# Shaping a nanobody against TsaB

Our target is TsaB, the type 1 dimerization subunit of the tRNA (adenosine(37)-N6)-threonylcarbamoyltransferase complex, from an unclassified Candidatus Saccharibacteria.

The target sequence is: MIVLLDTSTPVCRLFFNEDDWQYANEWEAHRELAKGLLAYLQSQLTAQGKTLKDITGLVAYRGPGSFTGLRIGISVLNSLAYAAQVPIVGETGDDWRAKGIARLARGENDEIVLPEYGGEANITTPRK

Our starting nanobody, 112 residues long, is: EVQLVESGGGLVQAGGSLRLSCVASGITGDLIYVAWYRQPPGNERDWVATIIGRSTYYADSVKGRFTVSRDNAKNTLYLQMNSLEPEDTATYYCWDRRTDIWGQGTLVTVSS

In silico complex, binder last:
Amino acid sequence: MIVLLDTSTPVCRLFFNEDDWQYANEWEAHRELAKGLLAYLQSQLTAQGKTLKDITGLVAYRGPGSFTGLRIGISVLNSLAYAAQVPIVGETGDDWRAKGIARLARGENDEIVLPEYGGEANITTPRK
Amino acid sequence: EVQLVESGGGLVQAGGSLRLSCVASGITGDLIYVAWYRQPPGNERDWVATIIGRSTYYADSVKGRFTVSRDNAKNTLYLQMNSLEPEDTATYYCWDRRTDIWGQGTLVTVSS
């Protein structure tokens, strides 16, 4: 099972990829994202009769969006990829899920995903 | 010990068909994340097709001509190759992602 995660907004979007079913699971995480994301993922896997051990690959949305939200979601997925020894890729754009799945199918592994670096409209530059 | 053994390679004329098999031995469960790669003579290994769970994925160069499938009862991965072209000439390898085990390869030669 491939897990795809978008934490670019306060609403966390979680997807599972299998031939027979696709869905977006939304969670109004807001400030609870960092503390609750792993437990949320486990609860959604349990709803499918699965566990973390059933994960075969990970796709992280890199942005644009909330810099803090992206860093949290990406950090949790990077840690899971390392602990479970599964591949992880990071993608952008409206087709990020399809691109990520294709890269995993080709045997690609980013090993560590980083948020997309650049100035998005919602990113505030600290004053010097 | 998990081993993968490819078979079914050979010489075939352009436009022809061939079915490759990859038998997994030393395994008691399903092959969940498995792929076919090929290495043309004098070139690097290229990705061909992958099964992940129940989903299948193909390189653009083989899409519509090749079909990957699995028979769980036989622990066997298949590659059905139709409308073969000379550029399909290669040694074909199966690969299991979980164990990172490769087969020894089976040679496919497509004559023009």

Numbering runs sequentially along each chain rather than by an antibody scheme. The site centers on the end of a target helix, Ile101 to Arg106, together with nearby Ile2, Asn17, Asp20, Thr56 and Pro87. The nanobody meets it with all three CDR loops and with framework residues Tyr37 and Trp47.

Every structure and outcome we discuss comes from computation, not from experiment.

## 1. Arg97 to Ser

We begin in CDR3, where the binder's Arg97 rests against target Pro87. Serine is computed to be unfavorable, so arginine stays. This candidate cannot be placed reliably on the target, perhaps because serine is too short to reach the proline.

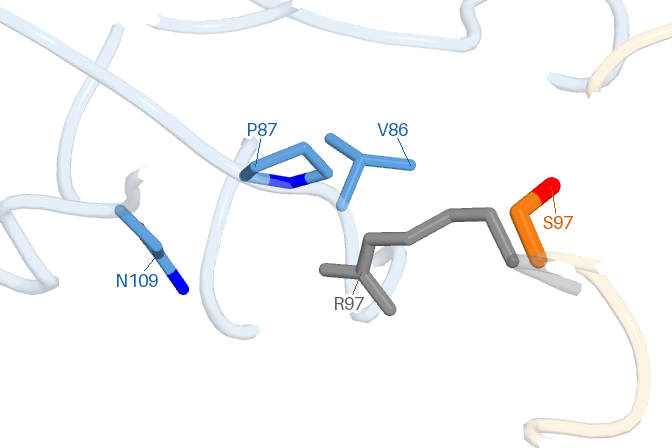
Arg97 (gray) to Ser (orange), overlaid on the earlier pose, with target Val86, Pro87 and Asn109 in blue. Throughout, dashed lines are the polar contacts of just the one model drawn; the text goes by what most predictions agree on, which may be fewer bonds.

## 2. Arg54 to Asn

In CDR2, Arg54 forms a salt bridge with target Asp20. Asparagine is predicted to boost binding, giving us a new best design so far. The salt bridge is gone, and a backbone hydrogen bond to target Glu18 appears. An exposed charge pair can be worth little, and the loop may settle better without it.

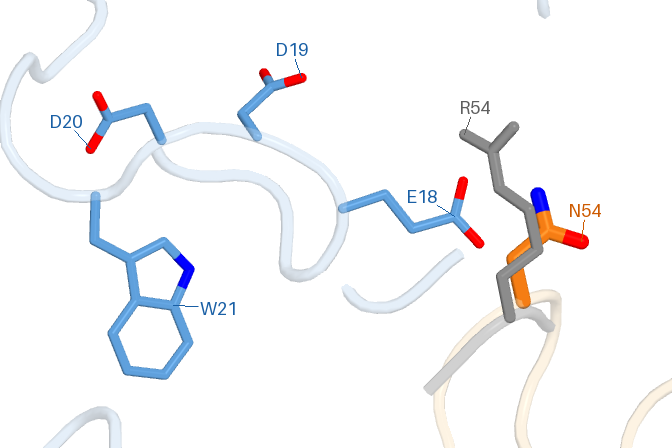
Arg54 to Asn, with target Glu18, Asp19, Asp20 and Trp21.

## 3. Tyr57 to Ile

Tyr57, also in CDR2, hydrogen-bonds to target Asn17 and lies against Ile101 and Ala105 of the helix. Isoleucine is predicted to diminish binding sharply, and we discard it. No dependable binding mode emerges. Isoleucine is hydrophobic, but probably cannot span the gap between helix and loop.

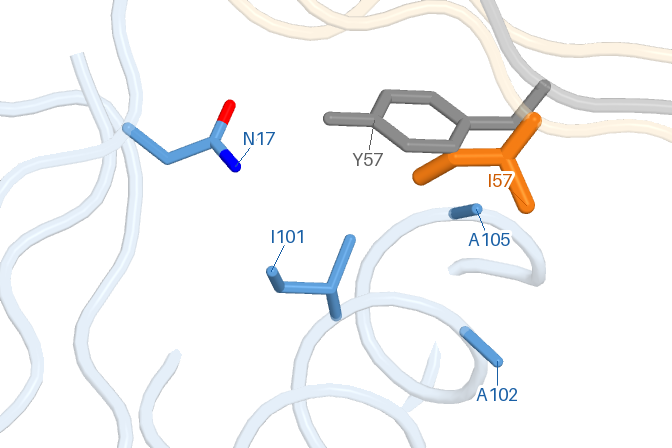
Tyr57 to Ile, beside target Asn17, Ile101 and Ala105.

## 4. Asn54 to Gly

Our new Asn54 meets target Glu18 through a backbone hydrogen bond. What if we remove its side chain? Glycine is computed to be unfavorable, so we keep asparagine. The bond survives, and the binder's Ile52 even gains contact with target Ala105, so the contacts do not explain the loss. Extra loop flexibility is one possibility.

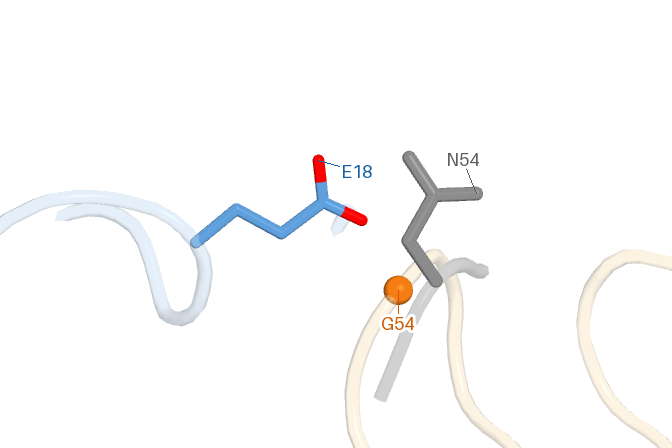
Asn54 to Gly, next to target Glu18.

## 5. Tyr33 to Leu

Over in CDR1, Tyr33 touches target Thr56 and Pro87 and hydrogen-bonds to the backbone of Leu104. With leucine, predicted binding diminishes greatly, and tyrosine stays. The nanobody's placement becomes uncertain, plausibly because a shorter side chain cannot bridge these target residues.

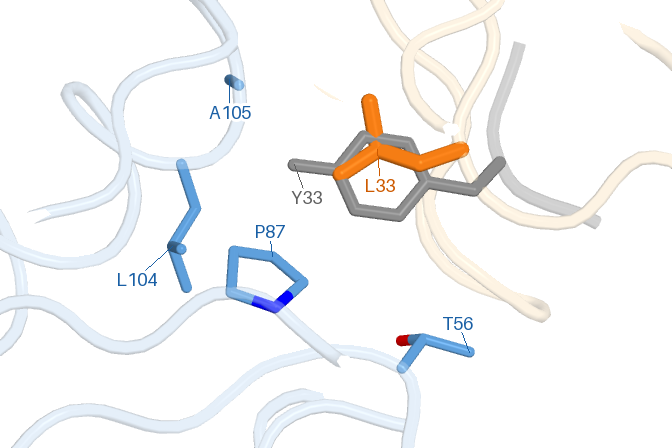
Tyr33 to Leu, among target Thr56, Pro87 and Leu104.

## 6. Arg97 to Thr

We return to Arg97 and its contact with target Pro87, this time trying threonine. The mutation is computed to be strongly unfavorable and is dropped. As with serine, there is no trustworthy pose, which again suggests that reach matters here.

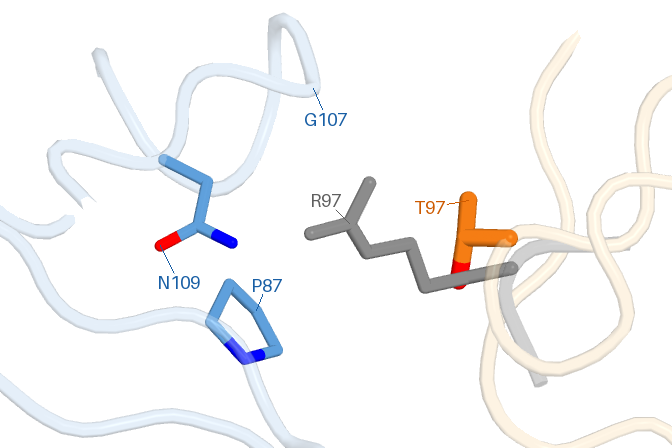
Arg97 to Thr, overlaid on the earlier pose, with target Pro87, Gly107 and Asn109.

## 7. Tyr33 to Phe

Phenylalanine keeps the ring that Tyr33 sets against target Thr56 and Pro87, and omits the hydroxyl that bonds to the Leu104 backbone. The computed effect is highly unfavorable, so we retain tyrosine. With no reliable pose, we can only infer that a bare six-membered ring offers too little, whether in reach or in hydrogen bonding.

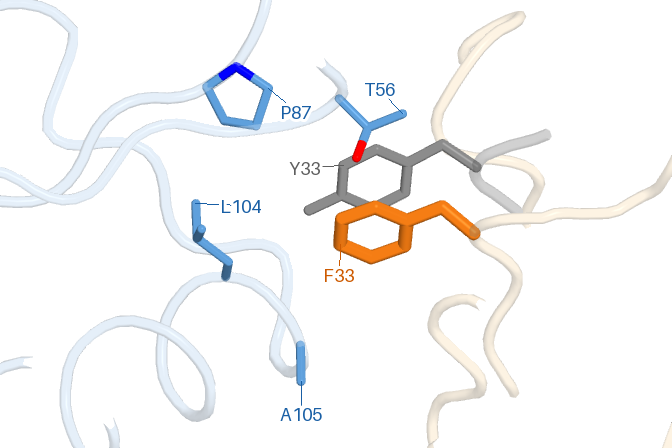
Tyr33 to Phe, with target Thr56, Pro87 and Leu104.

## 8. Tyr57 to Asp

Next, aspartate replaces the Tyr57 that links target Asn17 with Ile101 and Ala105. This is predicted to diminish binding severely, and we set it aside. The model finds no convincing arrangement. A short, charged side chain is probably a poor cover for that nonpolar helix surface.

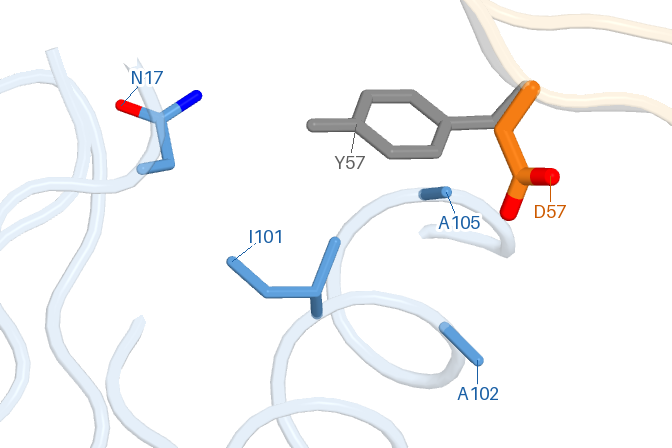
Tyr57 to Asp, overlaid on the earlier pose, near target Asn17, Ile101 and Ala105.

## 9. Tyr57 to Val

The same Tyr57, contacting target Asn17, Ile101 and Ala105, now becomes valine. This candidate is computed to be very unfavorable, and its pose is unresolved. Tyrosine stays. Taken together, the replacements suggest that neither a small hydrophobic group nor a short polar one can stand in for a ring with a polar tip.

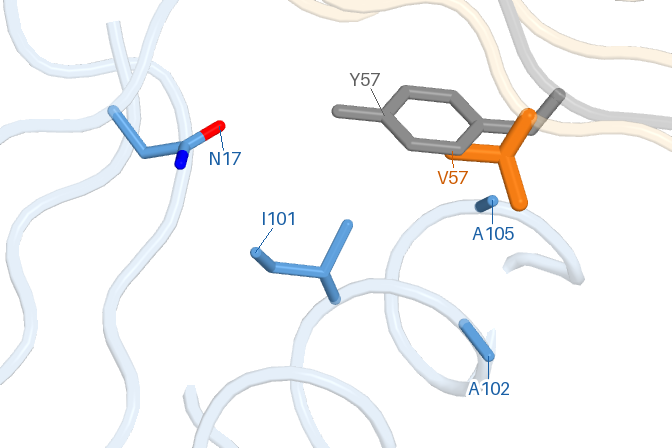
Tyr57 to Val, facing target Asn17, Ile101 and Ala105.

## 10. Thr50 to Ile

Thr50 in CDR2 sits against target Ala105 and hydrogen-bonds to its backbone. Isoleucine is predicted to diminish binding greatly, so threonine remains. The complex cannot be modelled with confidence. Losing the hydroxyl, adding bulk in a tight spot, or both could be responsible.

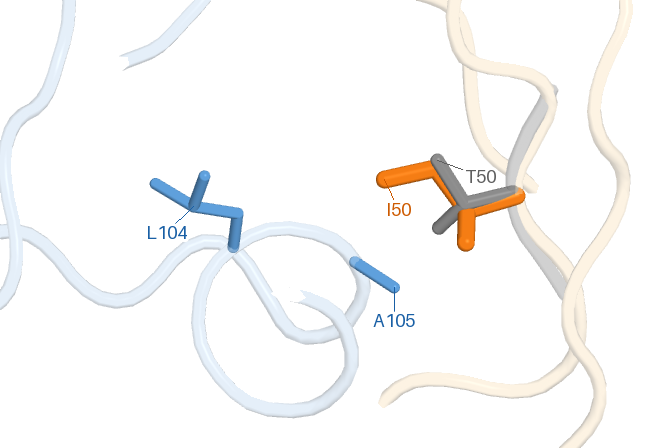
Thr50 to Ile, overlaid on the earlier pose, with target Leu104 and Ala105.

## 11. Tyr33 to Gln

Glutamine offers a flexible amide where Tyr33 meets target Thr56, Pro87 and the Leu104 backbone. It is computed to be strongly unfavorable, and we leave it behind. No clear binding mode is found. Apparently the ability to hydrogen-bond is not enough without a broad ring surface.

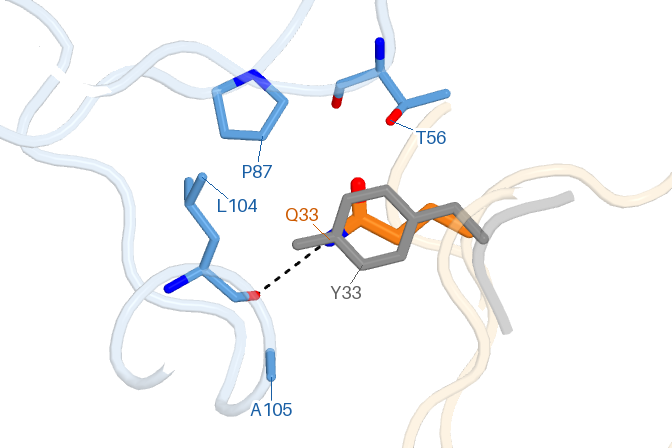
Tyr33 to Gln, beside target Thr56, Pro87 and Leu104.

## 12. Ile52 to Glu

Ile52 in CDR2 makes nonpolar contact with target Ile2 and Leu104, and here it becomes a charged glutamate. The mutation is predicted to boost binding, and we carry it forward.

Glu52 lies along target Met1, Ile2 and Thr56, and hydrogen-bonds to Asn17, Thr56 and the Met1 backbone. Meanwhile the binder's Arg97 gains contact with target Gly107 and bonds to the backbones of Leu104 and Glu108. This wider polar network seems to outweigh any repulsion between Glu52 and the target's nearby Glu18.

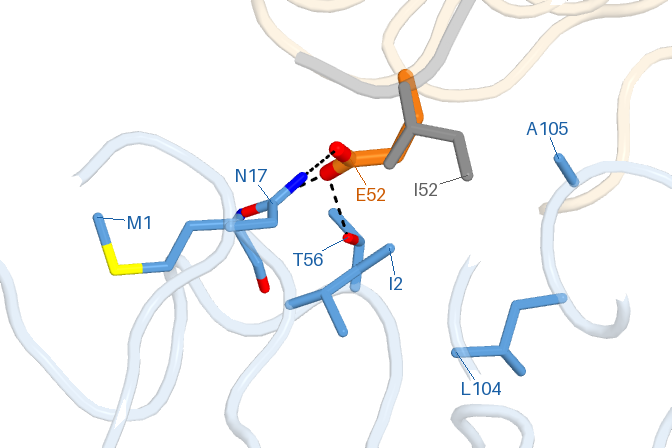
Ile52 to Glu, surrounded by target Met1, Ile2, Asn17, Thr56 and Leu104.

## 13. Tyr33 to Trp

With Glu52 in place, Tyr33 touches target Thr56 and bonds to the Leu104 backbone. Tryptophan is computed to be favorable and joins the best design so far.

Trp33 gives up that hydrogen bond but presses against target Ile2, Thr56 and Leu104. Its larger ring system probably compensates by burying more surface, as leucine, phenylalanine and glutamine presumably cannot. Bear in mind, though, that those candidates all lack Glu52.

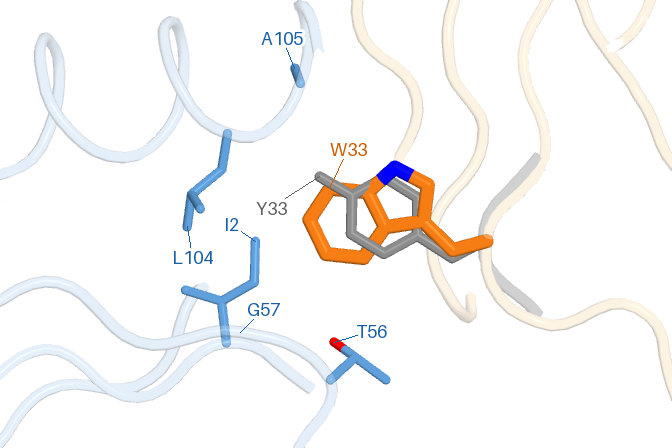
Tyr33 to Trp, with target Ile2, Thr56 and Leu104.

## 14. Ile32 to Phe

Next door in CDR1, Ile32 only grazes target Thr56. Phenylalanine is predicted to diminish binding steeply, so we keep isoleucine. The new ring does make fuller contact with Thr56, which leaves the loss unexplained. Its bulk might disturb the loop that positions Trp33.

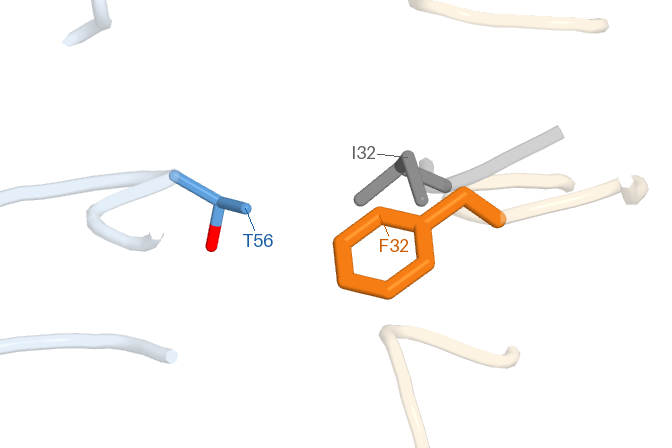
Ile32 to Phe, next to target Thr56.

## 15. Arg97 to Thr

We meet this mutation in a new setting, since Arg97 now touches target Pro87 and Gly107 and bonds to the backbones of Leu104, Gly107 and Glu108. Threonine is again computed to be highly unfavorable, and arginine stays. The pose is uncertain, likely because threonine has neither the length nor the spread of hydrogen-bond donors to serve that stretch of backbone.

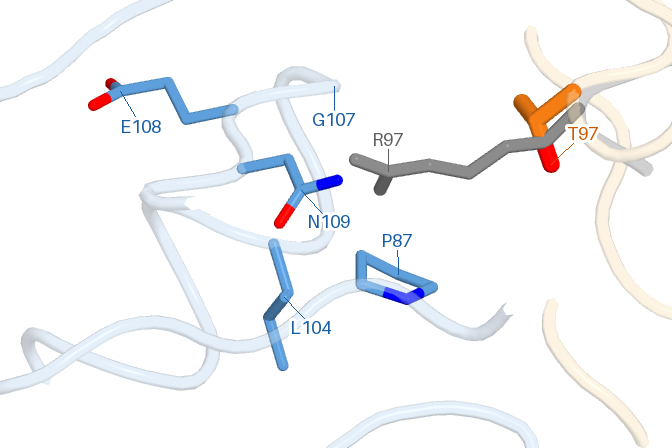
Arg97 to Thr, overlaid on the earlier pose, with target Pro87, Leu104, Gly107 and Glu108.

## 16. Ser55 to His

Ser55 in CDR2 makes only glancing contact with target Asn17. Histidine diminishes predicted binding and is not kept. Yet it leans on target Asn17 and Glu18 and bonds to the Asn17 backbone. These contacts do not account for the result, though stripping water from polar groups may cost more than it returns.

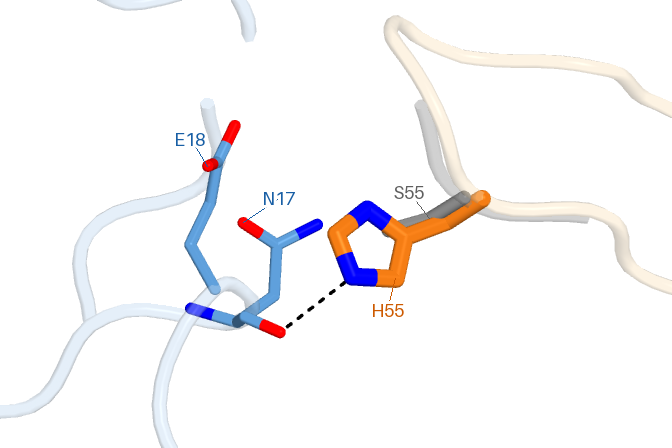
Ser55 to His, beside target Asn17 and Glu18.

## 17. Arg98 to Pro

Arg98 in CDR3 has no consistent contact with the target. Proline is computed to be favorable, and we keep it. It makes no lasting contact either, so the effect is presumably indirect. Because proline restricts the backbone, it may steady neighboring Arg97.

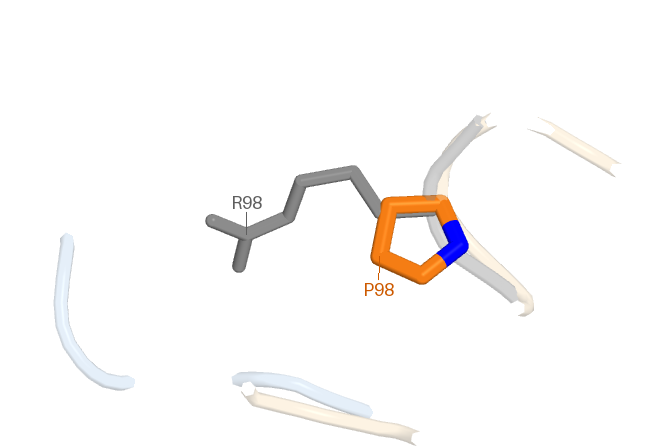
Arg98 to Pro, with no target residue close enough to be drawn.

## What this target wants from a binder

The best design overall combines Arg54 to Asn, Ile52 to Glu, Tyr33 to Trp and Arg98 to Pro, which together are predicted to boost binding greatly over the start. Its interface is modelled with confidence.

Its sequence is: EVQLVESGGGLVQAGGSLRLSCVASGITGDLIWVAWYRQPPGNERDWVATIEGNSTYYADSVKGRFTVSRDNAKNTLYLQMNSLEPEDTATYYCWDRPTDIWGQGTLVTVSS

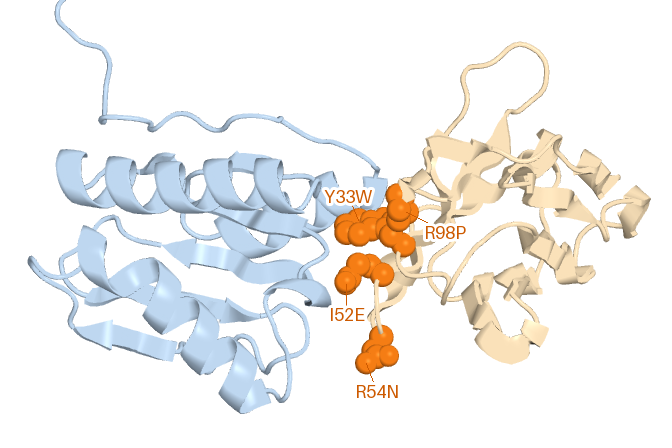
The whole final complex, with the target pale blue, the binder pale orange and the side chains that differ from the start as orange spheres.

The predictions favor a binder that grips the target's backbone where the helix ends. The binder's Thr50 and Trp47 bond to target Ala105, Tyr37 to target Arg106, and the long Arg97 to target Leu104, Gly107 and Glu108, while Trp95 rests on target Gly107. Tyr37, Trp47 and Trp95 are never mutated, so their importance is inferred from contacts alone.

Around that grip, the predictions favor a broad tryptophan at binder position 33, a tyrosine bridging helix and loop at 57, and a glutamate at 52 to engage target Met1, Asn17 and Thr56. They also prefer asparagine at 54 and proline at 98, possibly for loop shape.

They disfavor smaller side chains at 33, 57 and 97, isoleucine at 50 and glycine at 54. They also disfavor phenylalanine at 32 and histidine at 55, where added contact at the rim comes with weaker predicted binding.